Student: The target is the ribosome maturation factor RimM from Myxococcia. Its site mixes greasy side chains with acids, bases and exposed backbone. How does a minibinder cover the nonpolar parts while satisfying the polar ones?

The target: MTRRLTRVGRIARPHGVTGELKVVEEDQSSGGWRRVKEVFVGRSPEEARPMSLCSVRGQGRFVIVALEGISDPERAREFSGLDVFAALEDLPPLSGGARYTGELIGLTVVDLAGKRLGRLSRIFDNGAHDIFVVEENGREHLLPVAGGIFREVDLASGRVIVDVPPGLWEL

The starting binder: DAFERFRRAIDDEDRLAAGGRLNAEFFDRFVEVFLDLFREVERDPELREPFREGRPLFRERYFAMARYFRERSRVGGRFR

Structure prediction before any mutation:
Amino acid sequence: MTRRLTRVGRIARPHGVTGELKVVEEDQSSGGWRRVKEVFVGRSPEEARPMSLCSVRGQGRFVIVALEGISDPERAREFSGLDVFAALEDLPPLSGGARYTGELIGLTVVDLAGKRLGRLSRIFDNGAHDIFVVEENGREHLLPVAGGIFREVDLASGRVIVDVPPGLWEL
Amino acid sequence: DAFERFRRAIDDEDRLAAGGRLNAEFFDRFVEVFLDLFREVERDPELREPFREGRPLFRERYFAMARYFRERSRVGGRFR
């Protein structure tokens, strides 16, 4: 049983003396995860463990959270640097055709001719645009989501359509 | 010379990484250098073996930069 997760923030450090945590949100305009009852905390979606979200409040560019079972700053410090995920089914729909990155992870990446290139395993950014990590037979390929390379996401068929410039796949 | 551009890109990556100045423009330009080399190799058979021999180092440096950005990425919740 695997719930599909998407990263919603990263724990920066303890807040106060009661075990609260400062979280840097990945998408400050969203905020939809702040109302969920359960988050998942860990270094990756696979390693993340469920934790009850007891309270949430904004504080400037941070979100202050209390998680069940964390009641002192020493315990809270153990969570510094870990990612916070939410289950896709617990999050509200995004507007404007936007997607949670977790909706894309695991999809099949195909070229314009329909040829399977691999599976989308990770998305990160370089500060200007996203980079897709596509895994094929144990090898990783990096596709910048820029310059017309990204064309379409078809969630119904489970596919991401890309137009790969000659040479990029050999990199 | 195609390999001089490649070597200069590697030297620039080392310098920028050491100074904490890696950015998106440099990362993207690194890919452009590779694609330019790829096109030149298609047009010049004498470049094929040197390109094949140099590609693993180019890939190694590119993925090192990718790790740098992954660790600092703030994208996690939304894609458009």

Tutor: We can compare swaps, though every structure and binding effect here is a prediction model's plausible guess, not a measurement. Residues are the binder's unless I assign them to the target.

Student: What happens with F27K, L35M, F63Y and R78E?

Tutor: The design ranks far below the start, with no reliable placement. Phe27 originally covers target Ile131, and Arg78 pairs with target Asp27. Lysine puts charge on a greasy patch and glutamate could repel the acid, but neither swap is isolated.

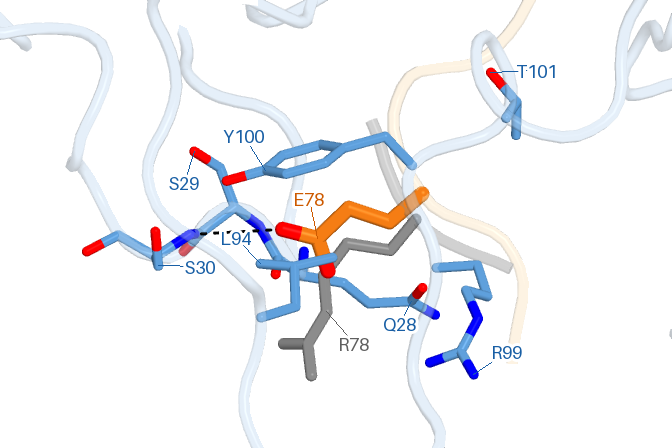
R78E near target Ser29, Leu94 and Arg99, with the old side chain gray, the new one orange and target residues blue. Dashes in these pictures mark polar contacts in a single prediction; only those that persist from model to model count as bonds in the text.

Student: And A24F, F63L, F69Y and G76S?

Tutor: This scores far below the start, and its position is uncertain. Ala24 and Phe69 both meet target Asn126, so larger replacements might crowd that loop.

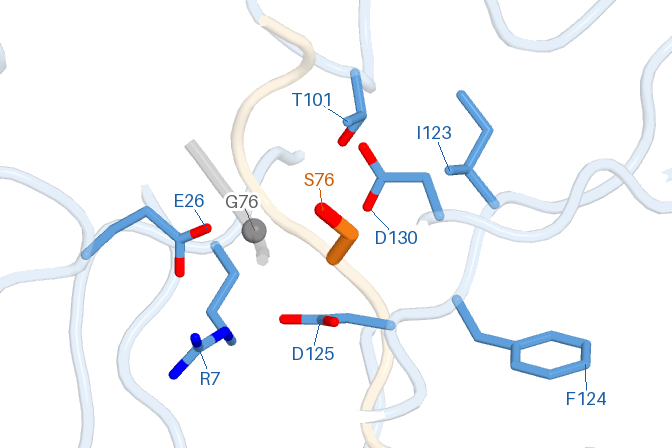
G76S near target Glu26 and Thr101.

Student: What about A24V, F63Y, F69L and R74H?

Tutor: It underperforms heavily in silico, without a dependable pose. The swaps alter groups resting against target Asn126, Leu142 and Phe124, but no new contacts are available to explain the drop.

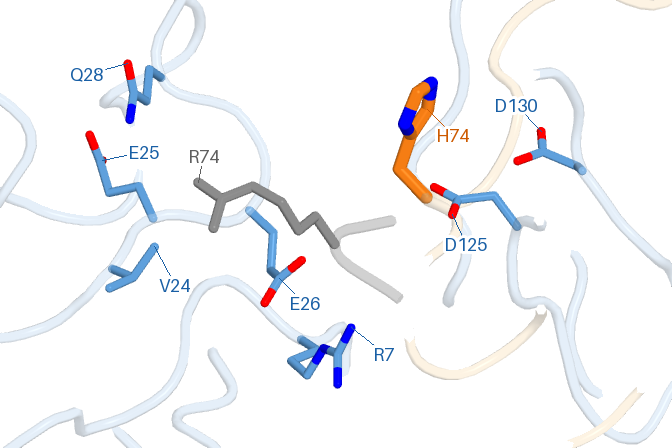
R74H on the earlier pose, near target Arg7 and Glu26.

Student: Suppose we make F27M, Y62S, F63M and R74P?

Tutor: The calculation strongly disfavors that and cannot settle on a pose. The aromatic rings covering target Ile131, Leu142 and Leu171 disappear together, plausibly costing too much nonpolar contact. The start remains the running best.

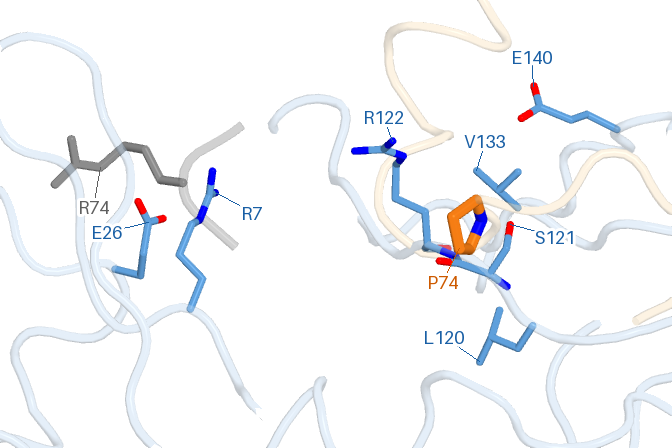
R74P on the earlier pose, near target Arg7 and Glu26.

Student: How about F34Y with F63M?

Tutor: That ranks higher and becomes the running best. Tyr34 keeps the ring's contact with target Leu171 and adds a hydrogen bond to the backbone of target Gly167. Met63 still touches target Leu142 but leaves Glu140. The new bond may help, though the swaps share credit.

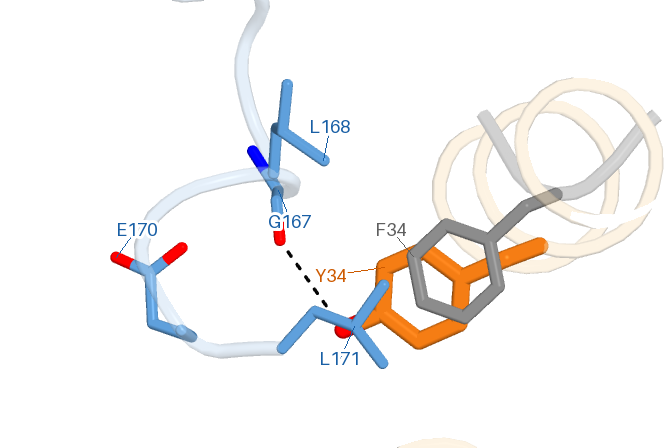
F34Y beside target Gly167 and Leu171.

Student: Building on that, S73H and F79D?

Tutor: The design ranks lower, and the binder shifts. Phe79 nestles among target Leu104, Phe132 and Phe150, whereas aspartate, costly to bury, finds no lasting contact. His73 trades Ser73's backbone bond with target Asp125 for contacts with target Arg10 and Asp83.

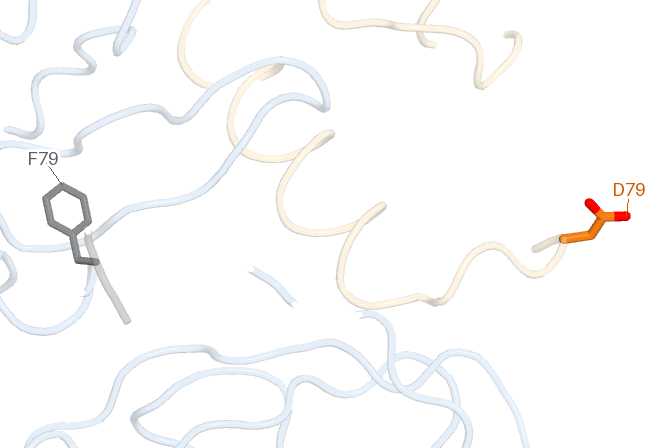
F79D, with the old binder laid onto the new pose.

Student: What do P56R, A66G, R70E and V75G do?

Tutor: They score above the running best, and all are carried forward. Arg70 pairs with target Glu140 but sits near the like-charged target Arg122; Glu70 forms a salt bridge with that arginine instead. Gly75 gives up valine's packing and bonds through its backbone to target Asp125. Gly66 only grazes the target, and Arg56 has no steady partner. Charge matching is a plausible contributor.

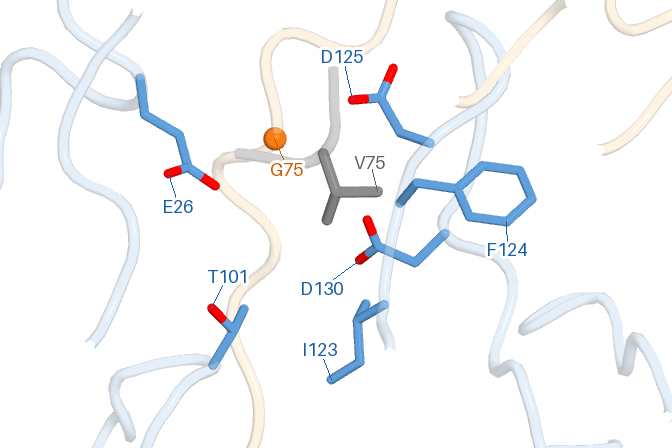
V75G near target Phe124 and Asp125.

Student: Then A24P, Y34F, R55M and G66D?

Tutor: This ranks far worse, with no trustworthy pose. Proline may distort the helix, Phe34 lacks the hydroxyl for bonding to target Gly167, and Asp66 would bring charge near target Phe124 and Leu142. Any could matter.

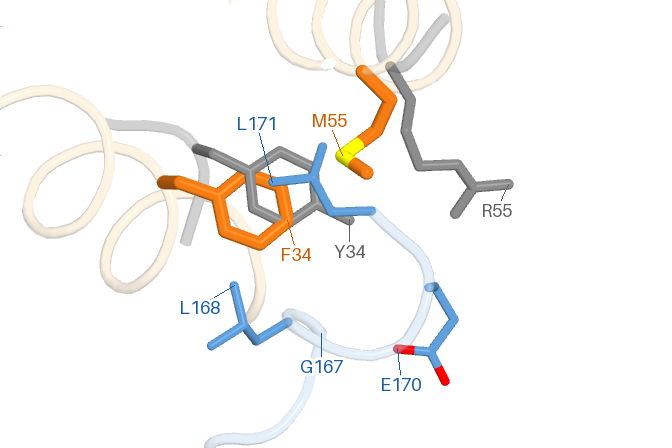
Y34F and R55M on the earlier pose, near target Gly167, Glu170 and Leu171.

Student: Where do R59E, E70R, G76A and R78K land?

Tutor: Below the running best. Glu59 gains a salt bridge to target Arg139 but loses Arg59's bonds to the backbone of target Glu140 and Leu171. Arg70 again faces target Arg122. Ala76 adds a backbone bond to target Thr101, and Lys78 touches target Leu94 rather than Ala98. New salt bridges evidently guarantee nothing.

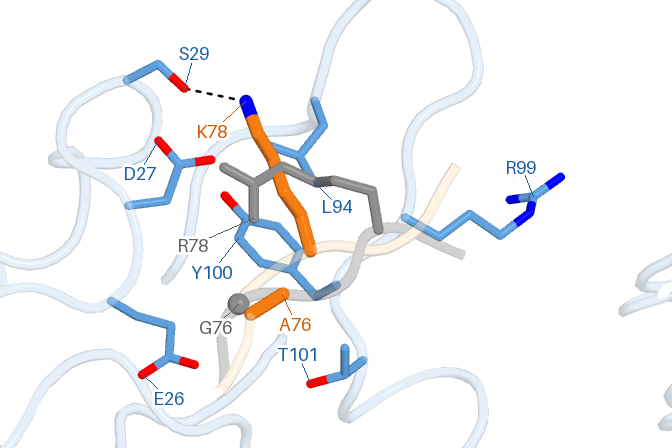
R78K and G76A near target Glu26, Leu94 and Thr101, with the old binder on the new pose.

Student: What about G19E and V31I?

Tutor: The design ranks about level, so neither is kept. Val31 just brushes target Leu168, while the larger Ile31 reaches target Pro144. Phe27 loses target His129, perhaps offsetting that, and position 19 has no steady contact either way.

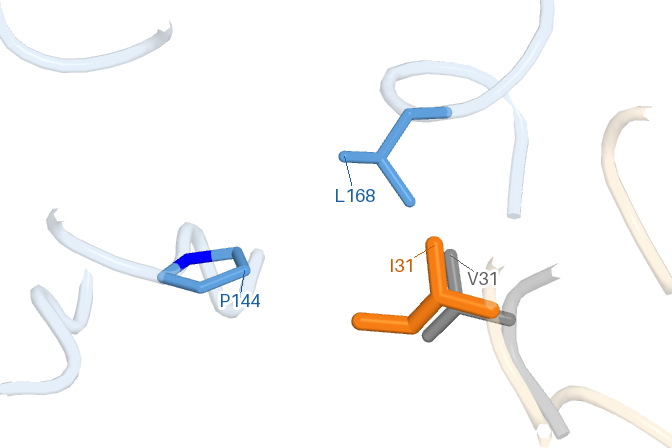
V31I near target Pro144 and Leu168.

Student: And L35W with E71R?

Tutor: That underperforms in silico. Leu35 fits against target Pro165, Gly167 and Leu168; tryptophan keeps only Pro165, and Phe38 loses target Pro166. The ring may be too bulky, even though Arg71 gains a backbone bond to target Arg10.

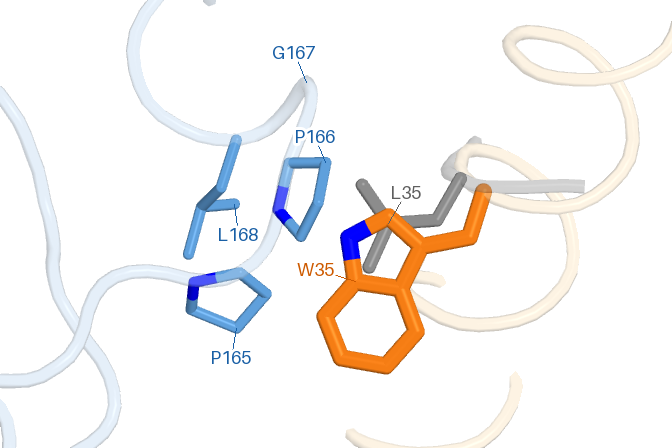
L35W beside target Pro165 through Leu168.

Student: How does R8E with V31I fare?

Tutor: It roughly ties with the running best, which stays. Ile31 again reaches target Pro144, and position 8 has no steady contact. That extra packing seems to buy little.

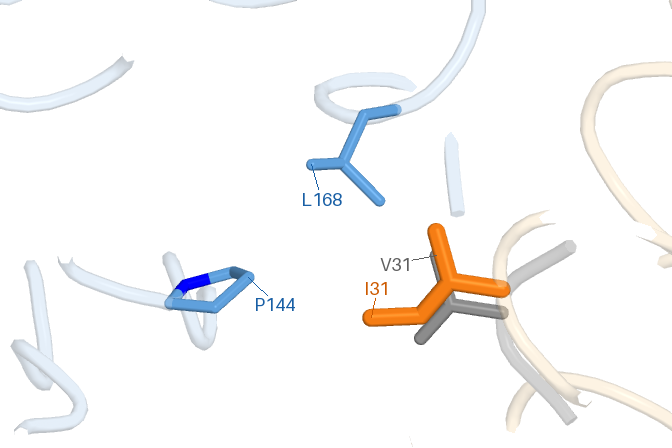
V31I with target Pro144 and Leu168.

Student: Consider Y34F, S73G, G75V and G76R.

Tutor: The calculation disfavors them. Arg76 gains a salt bridge to target Asp125, but positions 73 to 75 lose their hydrogen bonds to it, and Phe34 loses the bond to target Gly167. Those losses may outweigh both the bridge and Val75's added packing.

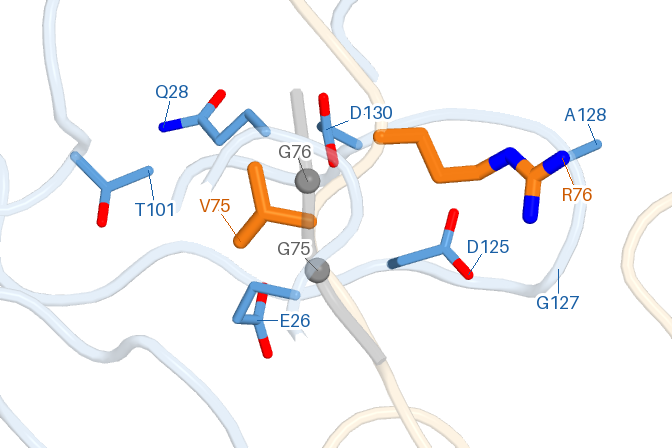
G75V and G76R near target Glu26, Asp125 and Asp130.

Student: What of A24L and R55N?

Tutor: The pair ranks worse. Ala24 sits against target Asn126 and Ala128, while leucine meets Gly127 instead, suggesting limited room. Asn55 replaces arginine's packing against target Glu170 with a bond to its backbone.

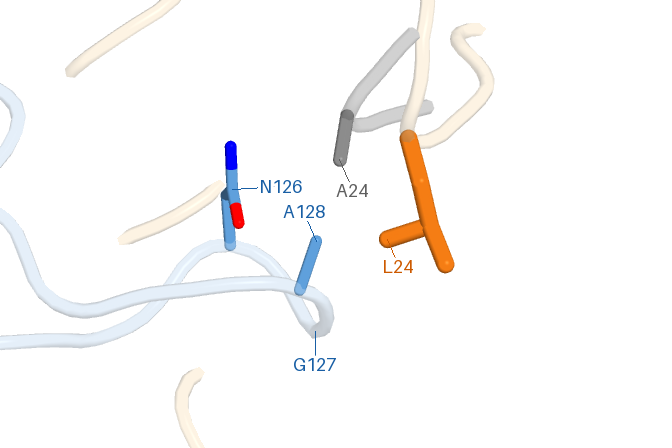
A24L near target Asn126, Gly127 and Ala128.

Student: And F38S, R59W, Y62W and F79L?

Tutor: This scores far lower and binds in a different predicted pose. Both tryptophans reach target Pro144 rather than Leu171. Ser38 scarcely reaches target Pro166, and Leu79 leaves Phe79's pocket. Being greasy may not suffice there, though the changed pose clouds the inference.

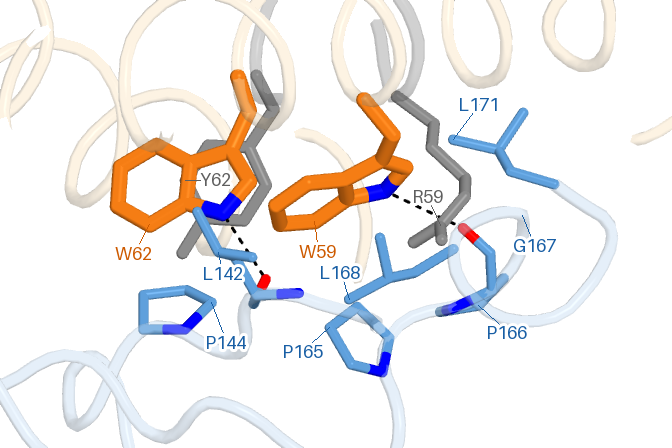
R59W and Y62W near target Leu142, Pro144 and Leu171, with the old binder on the new pose.

Student: What if we make G66A and E70R?

Tutor: The design ranks lower. Alanine, like glycine, only skims target Phe124 and Leu142, whereas Arg70 replaces the salt bridge to target Arg122 with like charges. That points toward position 70, without excluding 66.

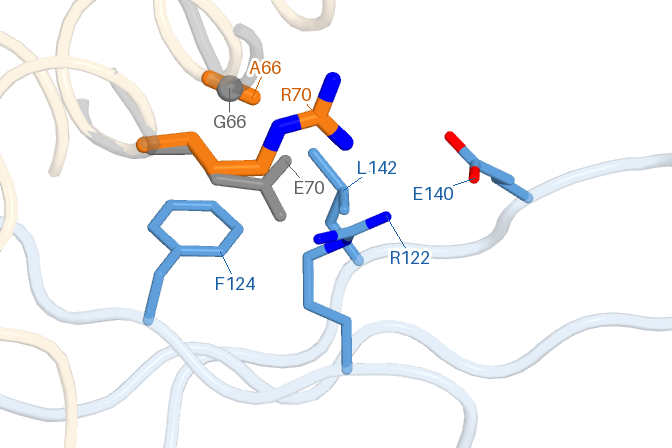
E70R and G66A near target Arg122, Phe124 and Leu142.

Student: How about D12E, E25A, D44N and Y62R?

Tutor: It is strongly disfavored by the calculation. Arg62 keeps tyrosine's contacts with target Leu142 but loses Leu171, and Phe27 loses target His129, Ile131 and Pro144. The other swapped positions have no steady target contact, making Y62R the likeliest cause.

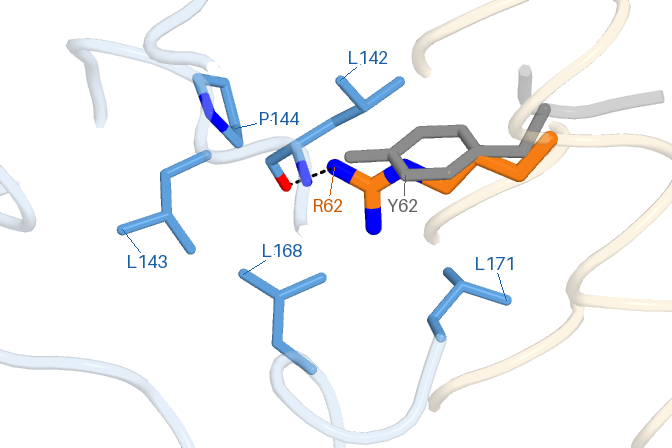
Y62R near target Leu142 and Leu171.

Student: Which design is best overall?

Tutor: The one carrying F34Y, P56R, F63M, A66G, R70E and V75G. It ranks far above the start, with a confidently predicted interface.

Its sequence: DAFERFRRAIDDEDRLAAGGRLNAEFFDRFVEVYLDLFREVERDPELREPFREGRRLFRERYMAMGRYFEERSRGGGRFR

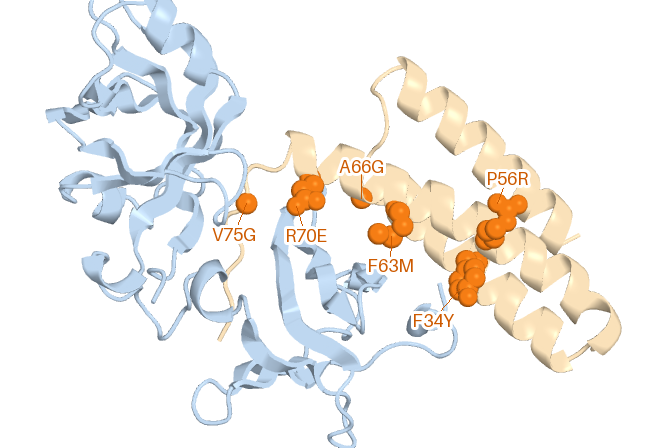
The final complex, with the target pale blue, the binder pale orange and the changed side chains as orange spheres.

Student: So what does this target want?

Tutor: The predictions favor aromatic rings over its nonpolar patches: Phe27 on target Ile131, Tyr62 on target Leu142 and Leu171, Phe69 on target Phe124, and Phe79 among target Leu104, Phe132 and Phe150. Leu35 and Phe38 cover the stretch around target Pro166.

Around these, they favor polar partners: Tyr34 and Arg59 bonding to target backbone, an acid at 70 facing target Arg122, and Ser73 and Gly75 engaging target Asp125. They argue against bulk at 24 or 35, charge replacing the rings at 27, 62 or 79, and trading established hydrogen bonds for a salt bridge. Since these swaps come in groups, each single-position preference remains an inference.